Editing a minibinder against an archaeal DUF2283 domain-containing protein

Target sequence: MEGAMRIYYDEEGDYLTIFIGDSKPNYGEEIAEDITLFKDEETNEIIGIGILNFRERAKSLKDIELNLPFKVNFSALSV

Starting binder, 68 residues: NNYSEKELIEIIKEAKKEVKSGKQLYEFFEKIFEIPSPEQGIAIFLALVADEEMEDLVDEFLEVVKNQ

The two are predicted to dock like this:
Amino acid sequence: MEGAMRIYYDEEGDYLTIFIGDSKPNYGEEIAEDITLFKDEETNEIIGIGILNFRERAKSLKDIELNLPFKVNFSALSV
Amino acid sequence: NNYSEKELIEIIKEAKKEVKSGKQLYEFFEKIFEIPSPEQGIAIFLALVADEEMEDLVDEFLEVVKNQ
């Protein structure tokens, strides 16, 4: 399984983190209130996301601009 | 291997129709994060977990995460 997803949820802090692939040195960049992207320190590629106040984020996510660069090729995703 | 914004919206709509449990939601995210674009996977993830219709499934998803 390539690019394995690794999810952690700290219930006491209501903090969910997702890392994609192997553990690597990384840094966080806050892109919106309570939303942090984790990036590879060497390449600056996105390797994860952290969501604080995860259970209540639905309200704050309504106002998030999707400033993530994304282009999509649906053929690579058999969903 | 990137989706357009319109294609992302359709993926989210289809996920909402097909995903019926927290385990299915977890498995859906596993597939999403296999794509080469983590940005796109994150966008889909955020849209689904923020959707109020998905609230109960997200709670089940968190139980799946805790039992991993």

The site was a largely hydrophobic surface built around the target's strand residues M5, I7, Y9, L16, I18, I20 and I49, with its helical F54 and R55 and loop residues such as E11, I46, L61 and F70 alongside. The starting binder met it mostly through helices 2, 3 and 4. All structures and binding outcomes here were computed, and none had experimental support.

Each variant was made from the working design, meaning the best one so far, and compared with it. Edited positions belong to the binder, and target residues are marked as such.

The first variant combined L62Y and K66Q in helix 4. L62 had rested against target Y9, F54 and R55, while K66 had touched target Y9 and formed a salt bridge with target E11. When both edits were introduced, the predicted verdict was severely impaired binding. No reliable pose emerged, so crowding by tyrosine and loss of the charge pair were only possible explanations.

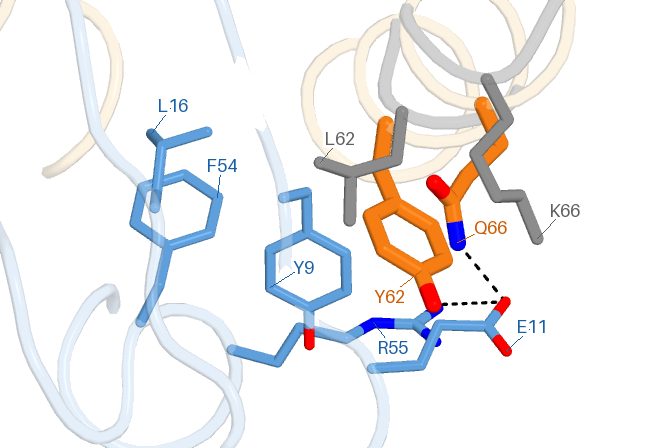
L62Y and K66Q, with old side chains in gray, new ones in orange, and target Y9, E11, F54 and R55 in blue. Each close-up shows one of several predicted models, with close polar atoms joined by dashes; some don't hold up in repeat predictions, and the text doesn't count them.

I42W and V49D changed helix 3, where I42 had contacted target I49 and binder V49 had contacted target F54. With this pair, predicted binding weakened sharply, and the binder could not be placed with confidence. Tryptophan may have been too bulky, and burying aspartate against an aromatic ring would have cost it favorable contacts with water.

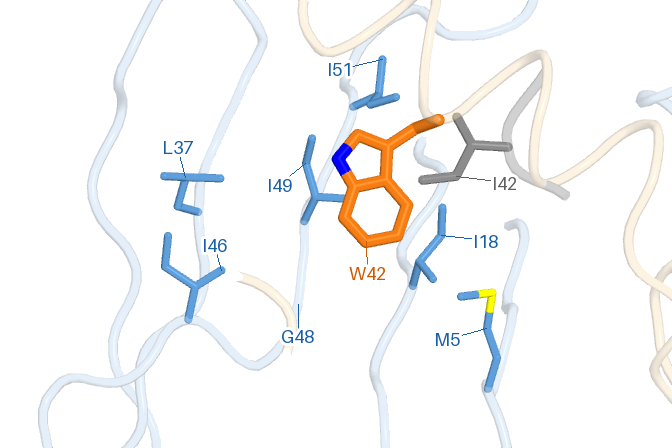
I42W among target I18, L37, I46, G48 and I49.

N1S altered the binder's first residue and I12A altered helix 1; neither old residue had kept steady contact with the target. The pair was likely beneficial for binding and became the working design. S1 remained out of contact, but A12 packed against target L77. The smaller side chain perhaps let that leucine settle against helix 1, although the two edits were not tested apart.

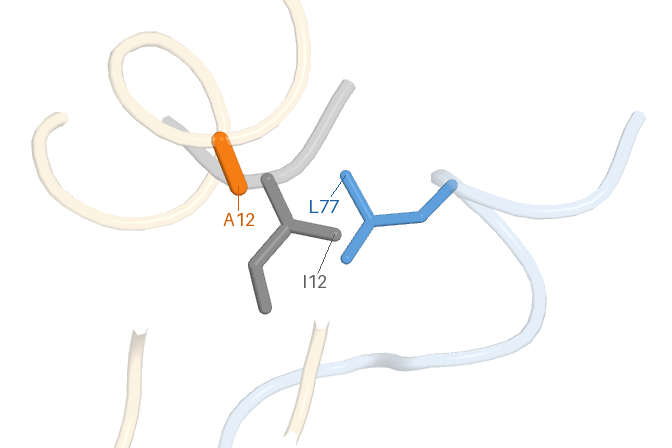
I12A beside target L77.

Y26K replaced a helix 2 ring lying on target M5 and I7, and A50I enlarged a helix 3 residue touching target L61. The short version: likely much worse binding. The complex had no dependable pose. Lysine may have covered the hydrophobic strand poorly, or isoleucine may have overfilled a space suited to a methyl group.

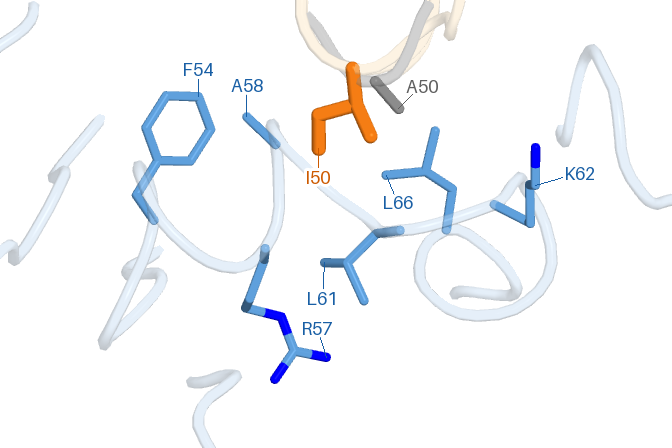
A50I with target F54, A58, L61 and L66.

Next came E53Q and L62F. E53 had only grazed target S78 and V79, whereas L62 had packed against target Y9, F54 and R55. This variant was flagged as probably far looser than the working design. Without a trustworthy pose, contacts could not explain why, though a rigid ring might have fitted badly in leucine's place.

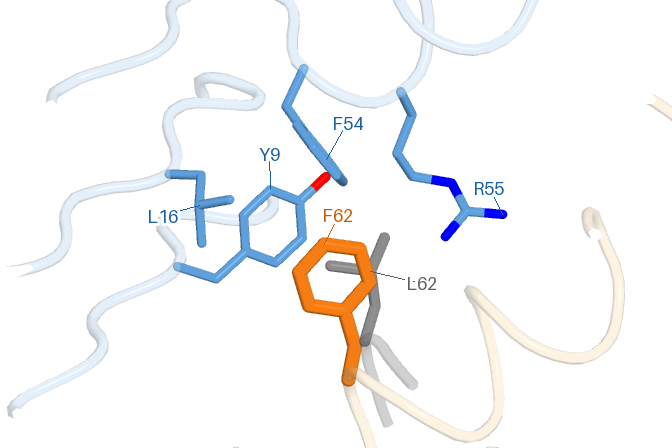
L62F with target Y9, L16, F54 and R55.

E39N changed a helix 3 residue lying against target I46 and L68, and K66A shortened the lysine that met target Y9 and E11. Once these were introduced, the computed verdict was impaired binding. N39 kept only target L68, and A66 scarcely reached target E11. The lost salt bridge and packing plausibly outweighed a new contact between binder P38 and target I20.

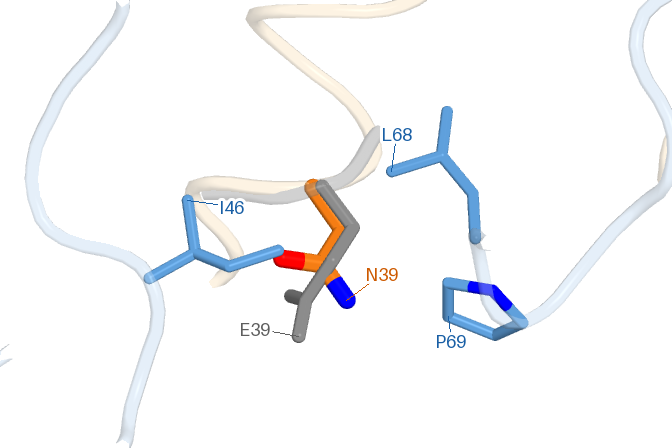
E39N near target I46, L68 and P69.

E39K and L62M revisited the glutamate on target I46 and L68 and the leucine on target Y9, F54 and R55. With these edits, modelled binding fell steeply, leaving no convincing pose. Either the charge reversal or methionine's greater flexibility could have been responsible.

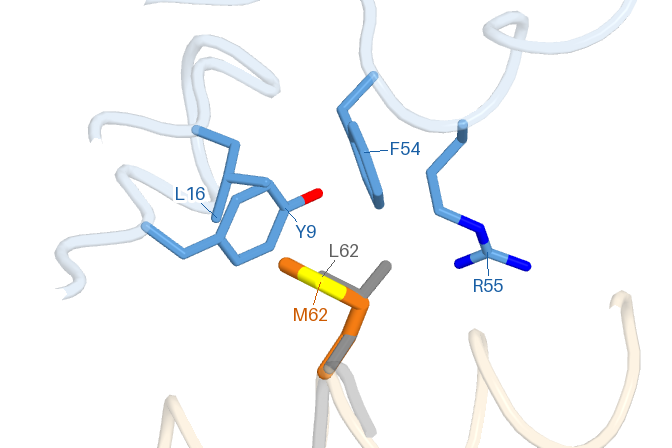
L62M among target Y9, L16, F54 and R55.

E5S and E39A removed two glutamates, the first touching target K71 and the second target I46 and L68. Relative to the working design, they were likely very detrimental to binding. S5 hydrogen-bonded to the backbone of target K71, A39 met target F70, and binder P38 and I42 gained contacts, but binder L46 lost target L66. The gains apparently did not make up for poorer packing against target I46, L66 and L68.

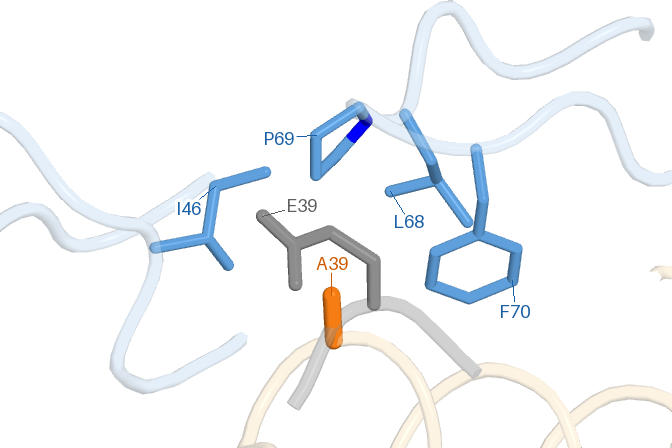
E39A with target I46, L68, P69 and F70.

A12I restored isoleucine where alanine had touched target L77, and A50G removed the methyl group resting on target L61. In short, binding was likely worse. I12 still reached target L77, while G50 only brushed target A58, K59, L61 and K62. Glycine may have sacrificed both packing and helix stability, and the reversion may have undone the earlier gain.

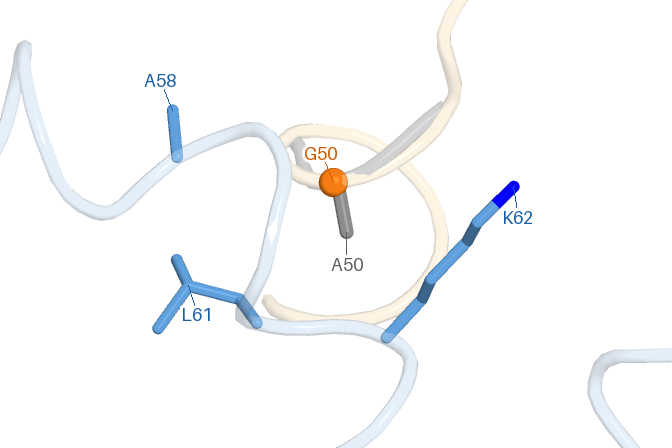
A50G beside target A58, L61 and K62.

E55T changed a residue with no steady partner, and L62S replaced the leucine against target Y9, F54 and R55. The pair was flagged as probably much looser than the working design. T55 met target K59, and S62 kept target Y9 and R55 but lost target F54. The binder shifted, with its Y26 and E30 leaving target M5 and its F33 leaving target I18. This suggested that anchoring helix 4 helped hold helix 2 in place too.

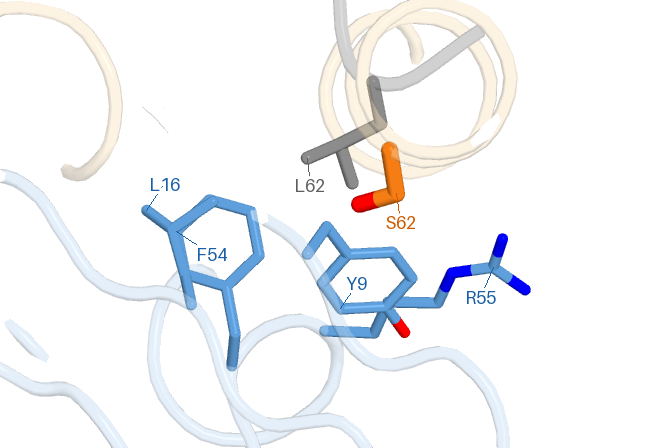
L62S with target Y9, L16, F54 and R55.

I9H altered a helix 1 residue packed against target L77, and P38Y a helix 3 residue lightly touching target I20 and I46. When both were introduced, the predicted verdict was weaker binding. Y38 packed against both isoleucines, but H9 had no steady partner and binder L46 lost target L66. The hydrophobic contacts given up probably mattered more than those the tyrosine added.

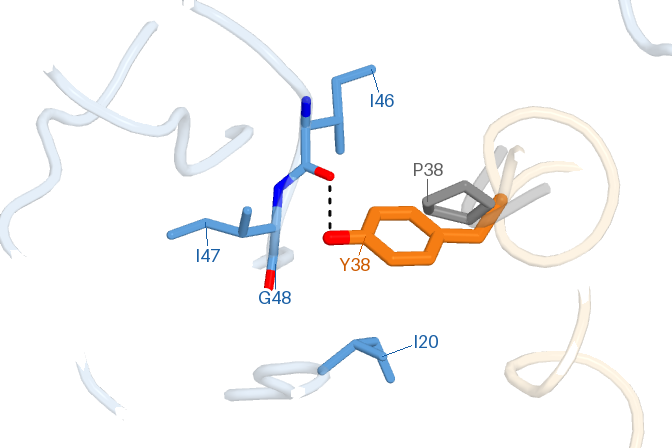
P38Y near target I20, I46, I47 and G48.

E5A and L62V shortened the glutamate on target K71 and the leucine on target Y9, F54 and R55. With them, predicted binding weakened. A5 met target F70, V62 retained the leucine's partners, and binder P38 and I42 gained contacts, so the contacts offered no clear explanation. Valine may have filled the space less well, and it generally favors helices less than leucine does.

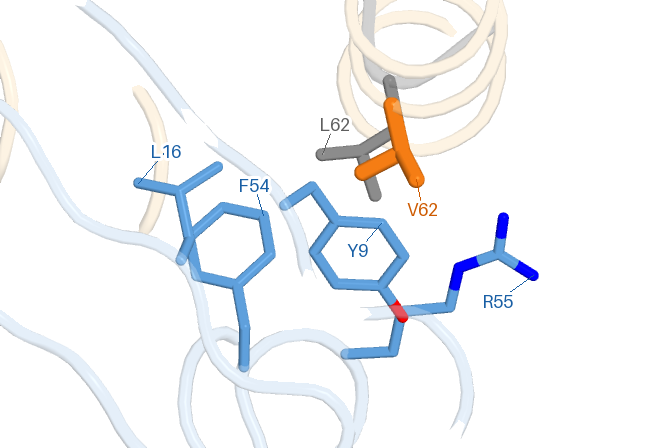
L62V among target Y9, L16, F54 and R55.

A43K replaced a helix 3 alanine on target F70, while K66A again removed the lysine beside target Y9 and E11. The combination was likely strongly detrimental to binding. K43 still touched target F70, and A66 touched target E11 without a salt bridge. Binder L46 lost target L66, and binder A47 lost target F74. Because the other variant containing K66A had suffered less, a charge at position 43 may have added harm by unsettling this hydrophobic patch.

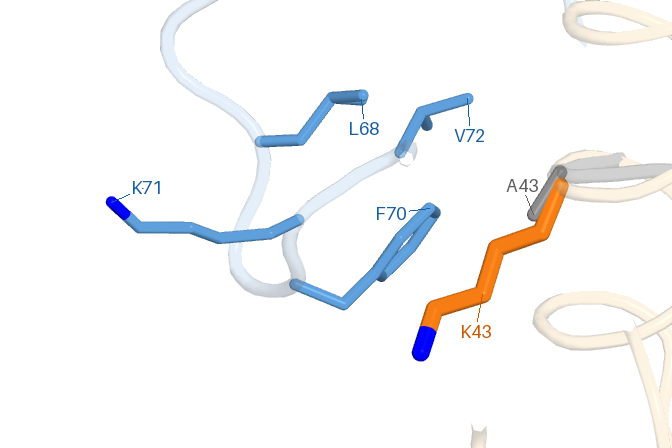
A43K with target L68, F70, K71 and V72.

L46I reshaped a helix 3 residue packed among target I49, L66 and F74, and D51T changed a loop residue skimming target L77 and S78. The short version: likely far worse binding. No reliable pose was available to explain it. Branching closer to the backbone might have spoiled a close fit at position 46, or threonine might have disturbed the loop.

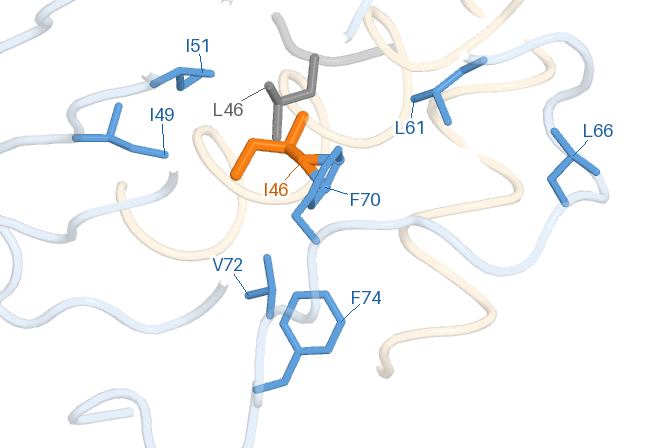
L46I among target I49, L61, L66 and F74.

A43G and F45W both fell in helix 3, where A43 had touched target F70 and F45 had covered target L16, I18 and F54. They were flagged as probably much looser than the working design. G43 hardly reached target F70, and W45 exchanged target I18 for target I49 and I51. Binder V65 and K66 lost target Y9, and binder I42 lost target I20. The larger ring may have displaced its neighbors, while glycine may have loosened the helix.

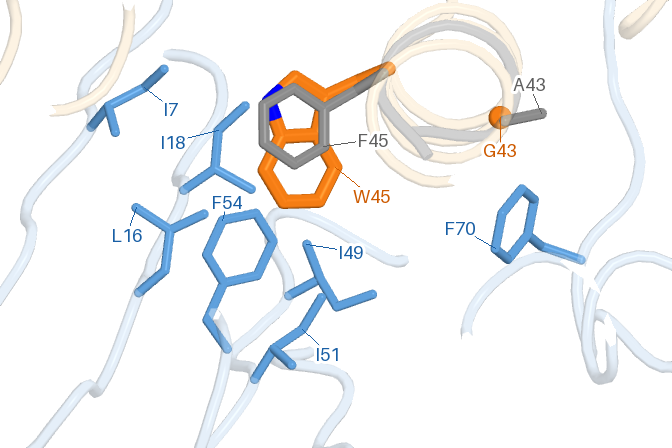
F45W and A43G with target L16, I18, I49, I51, F54 and F70.

E27Q in helix 2 and P36L in the following loop changed residues without steady target contacts. With both introduced, the computed verdict was improved binding, and this variant became the working design. Q27 stayed out of contact and L36 only grazed target E2. Elsewhere, binder I9 gained target A76, and binder P38 settled onto target I20 and I46 as binder I42 left target I20. The benefit seemed indirect, perhaps because a loop freed of proline let helix 3 sit better.

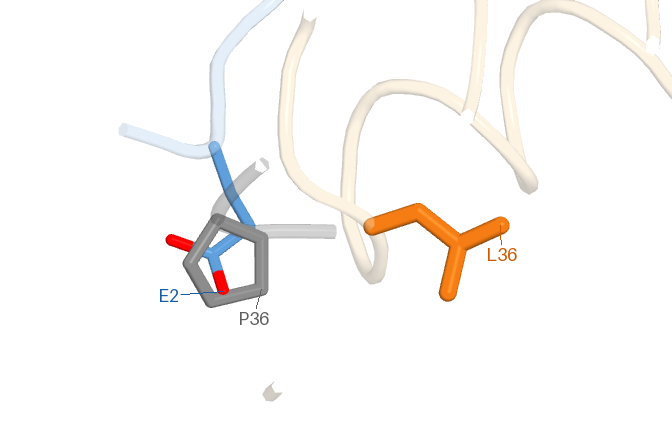
P36L near target E2, with the old binder laid onto the new pose.

K16V replaced a helix 1 lysine hydrogen-bonded to the backbone of target L77, and L36I changed the leucine grazing target E2. With these edits, predicted binding held about steady, and they were not kept. Neither new residue had a lasting partner. Binder E5, I42 and A50 gained contacts while binder I9, P38 and A47 lost some, so the hydrogen bond seemed either dispensable or compensated for.

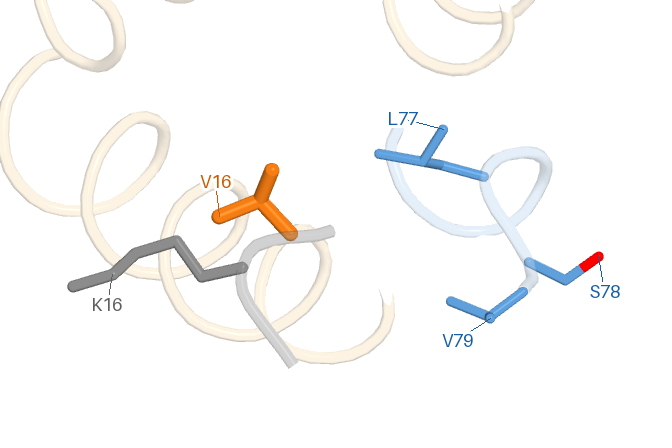
K16V beside target L77, S78 and V79.

K13I changed a residue lightly touching target A76 and L77. It came with F33H, where the helix 2 phenylalanine had covered target M5, I18 and I20 and shared a backbone hydrogen bond with target G3. The pair was likely highly detrimental to binding. I13 packed against target L77, but H33 lost target I18 and the hydrogen bond, and binder P38 left target I46. The smaller, more polar ring probably suited these hydrophobic strands poorly.

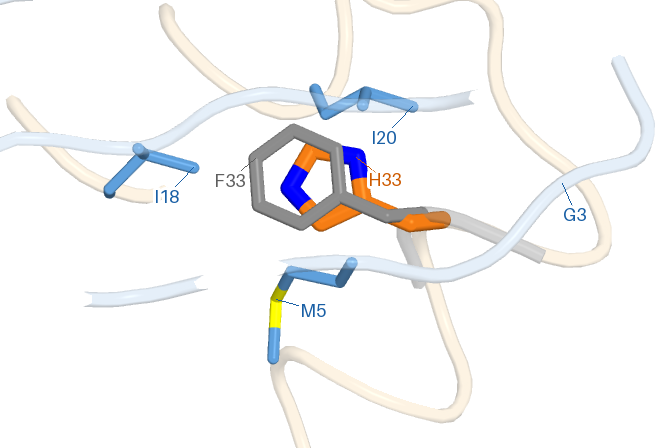
F33H with target G3, M5, I18 and I20.

L36H replaced the leucine near target E2, and A43F the alanine on target F70. In short, there was likely no real change in binding, and the working design stood. H36 had no steady partner, F43 reached target F70 and V72, and binder I42 lost target G48. Position 43 apparently had room for a large hydrophobic group, though without evident benefit.

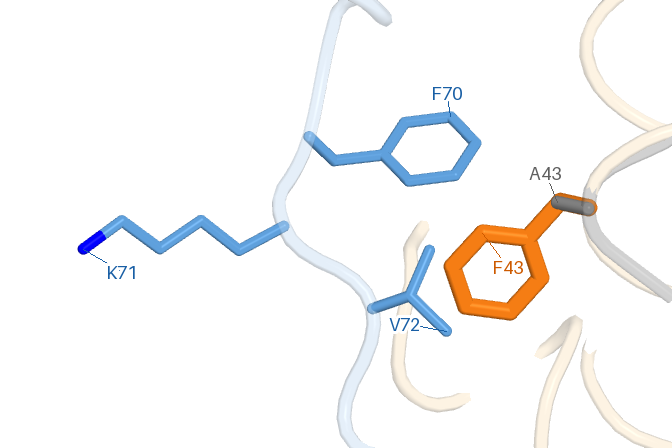
A43F beside target F70, K71 and V72.

The best design overall carried N1S, I12A, E27Q and P36L. It had a confidently modelled interface and was predicted to bind far better than the start.

Final sequence: SNYSEKELIEIAKEAKKEVKSGKQLYQFFEKIFEILSPEQGIAIFLALVADEEMEDLVDEFLEVVKNQ

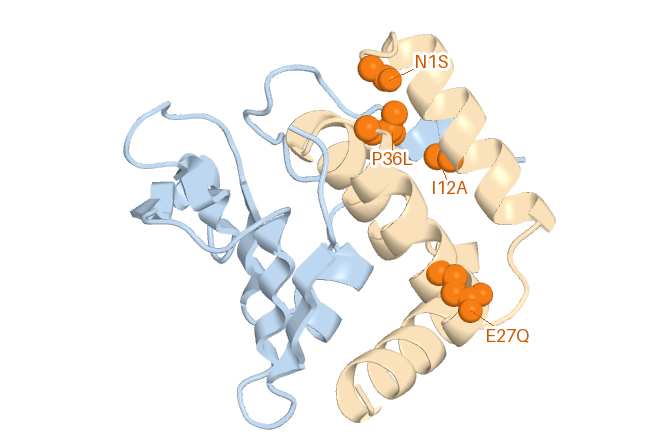
The final complex, with the target in pale blue, the binder in pale orange, and side chains that differ from the start as orange spheres.

The predictions favored keeping a closely fitted hydrophobic core and adjusting its edges, although the paired edits left each position's role an inference. Binder Y26, F33 and F45 supplied aromatic cover for the target's strands, while binder I42, L46 and V49 supplied aliphatic packing against target I49, F54 and L66. Leucine was favored at binder position 62, against target Y9, F54 and R55, since every variant replacing it fared worse. Alanine was favored at binder positions 12 and 50, glutamate at 39, and lysine at 66 opposite target E11, while position 43 accepted alanine or phenylalanine.

The predictions argued against putting charged or polar groups on the hydrophobic patches, glycine in helix 3, or tryptophan at binder positions 42 and 45. Extra contacts alone did not signal better predicted binding. The gains came from editing positions that had lacked steady target contact, with the core side chains left in place.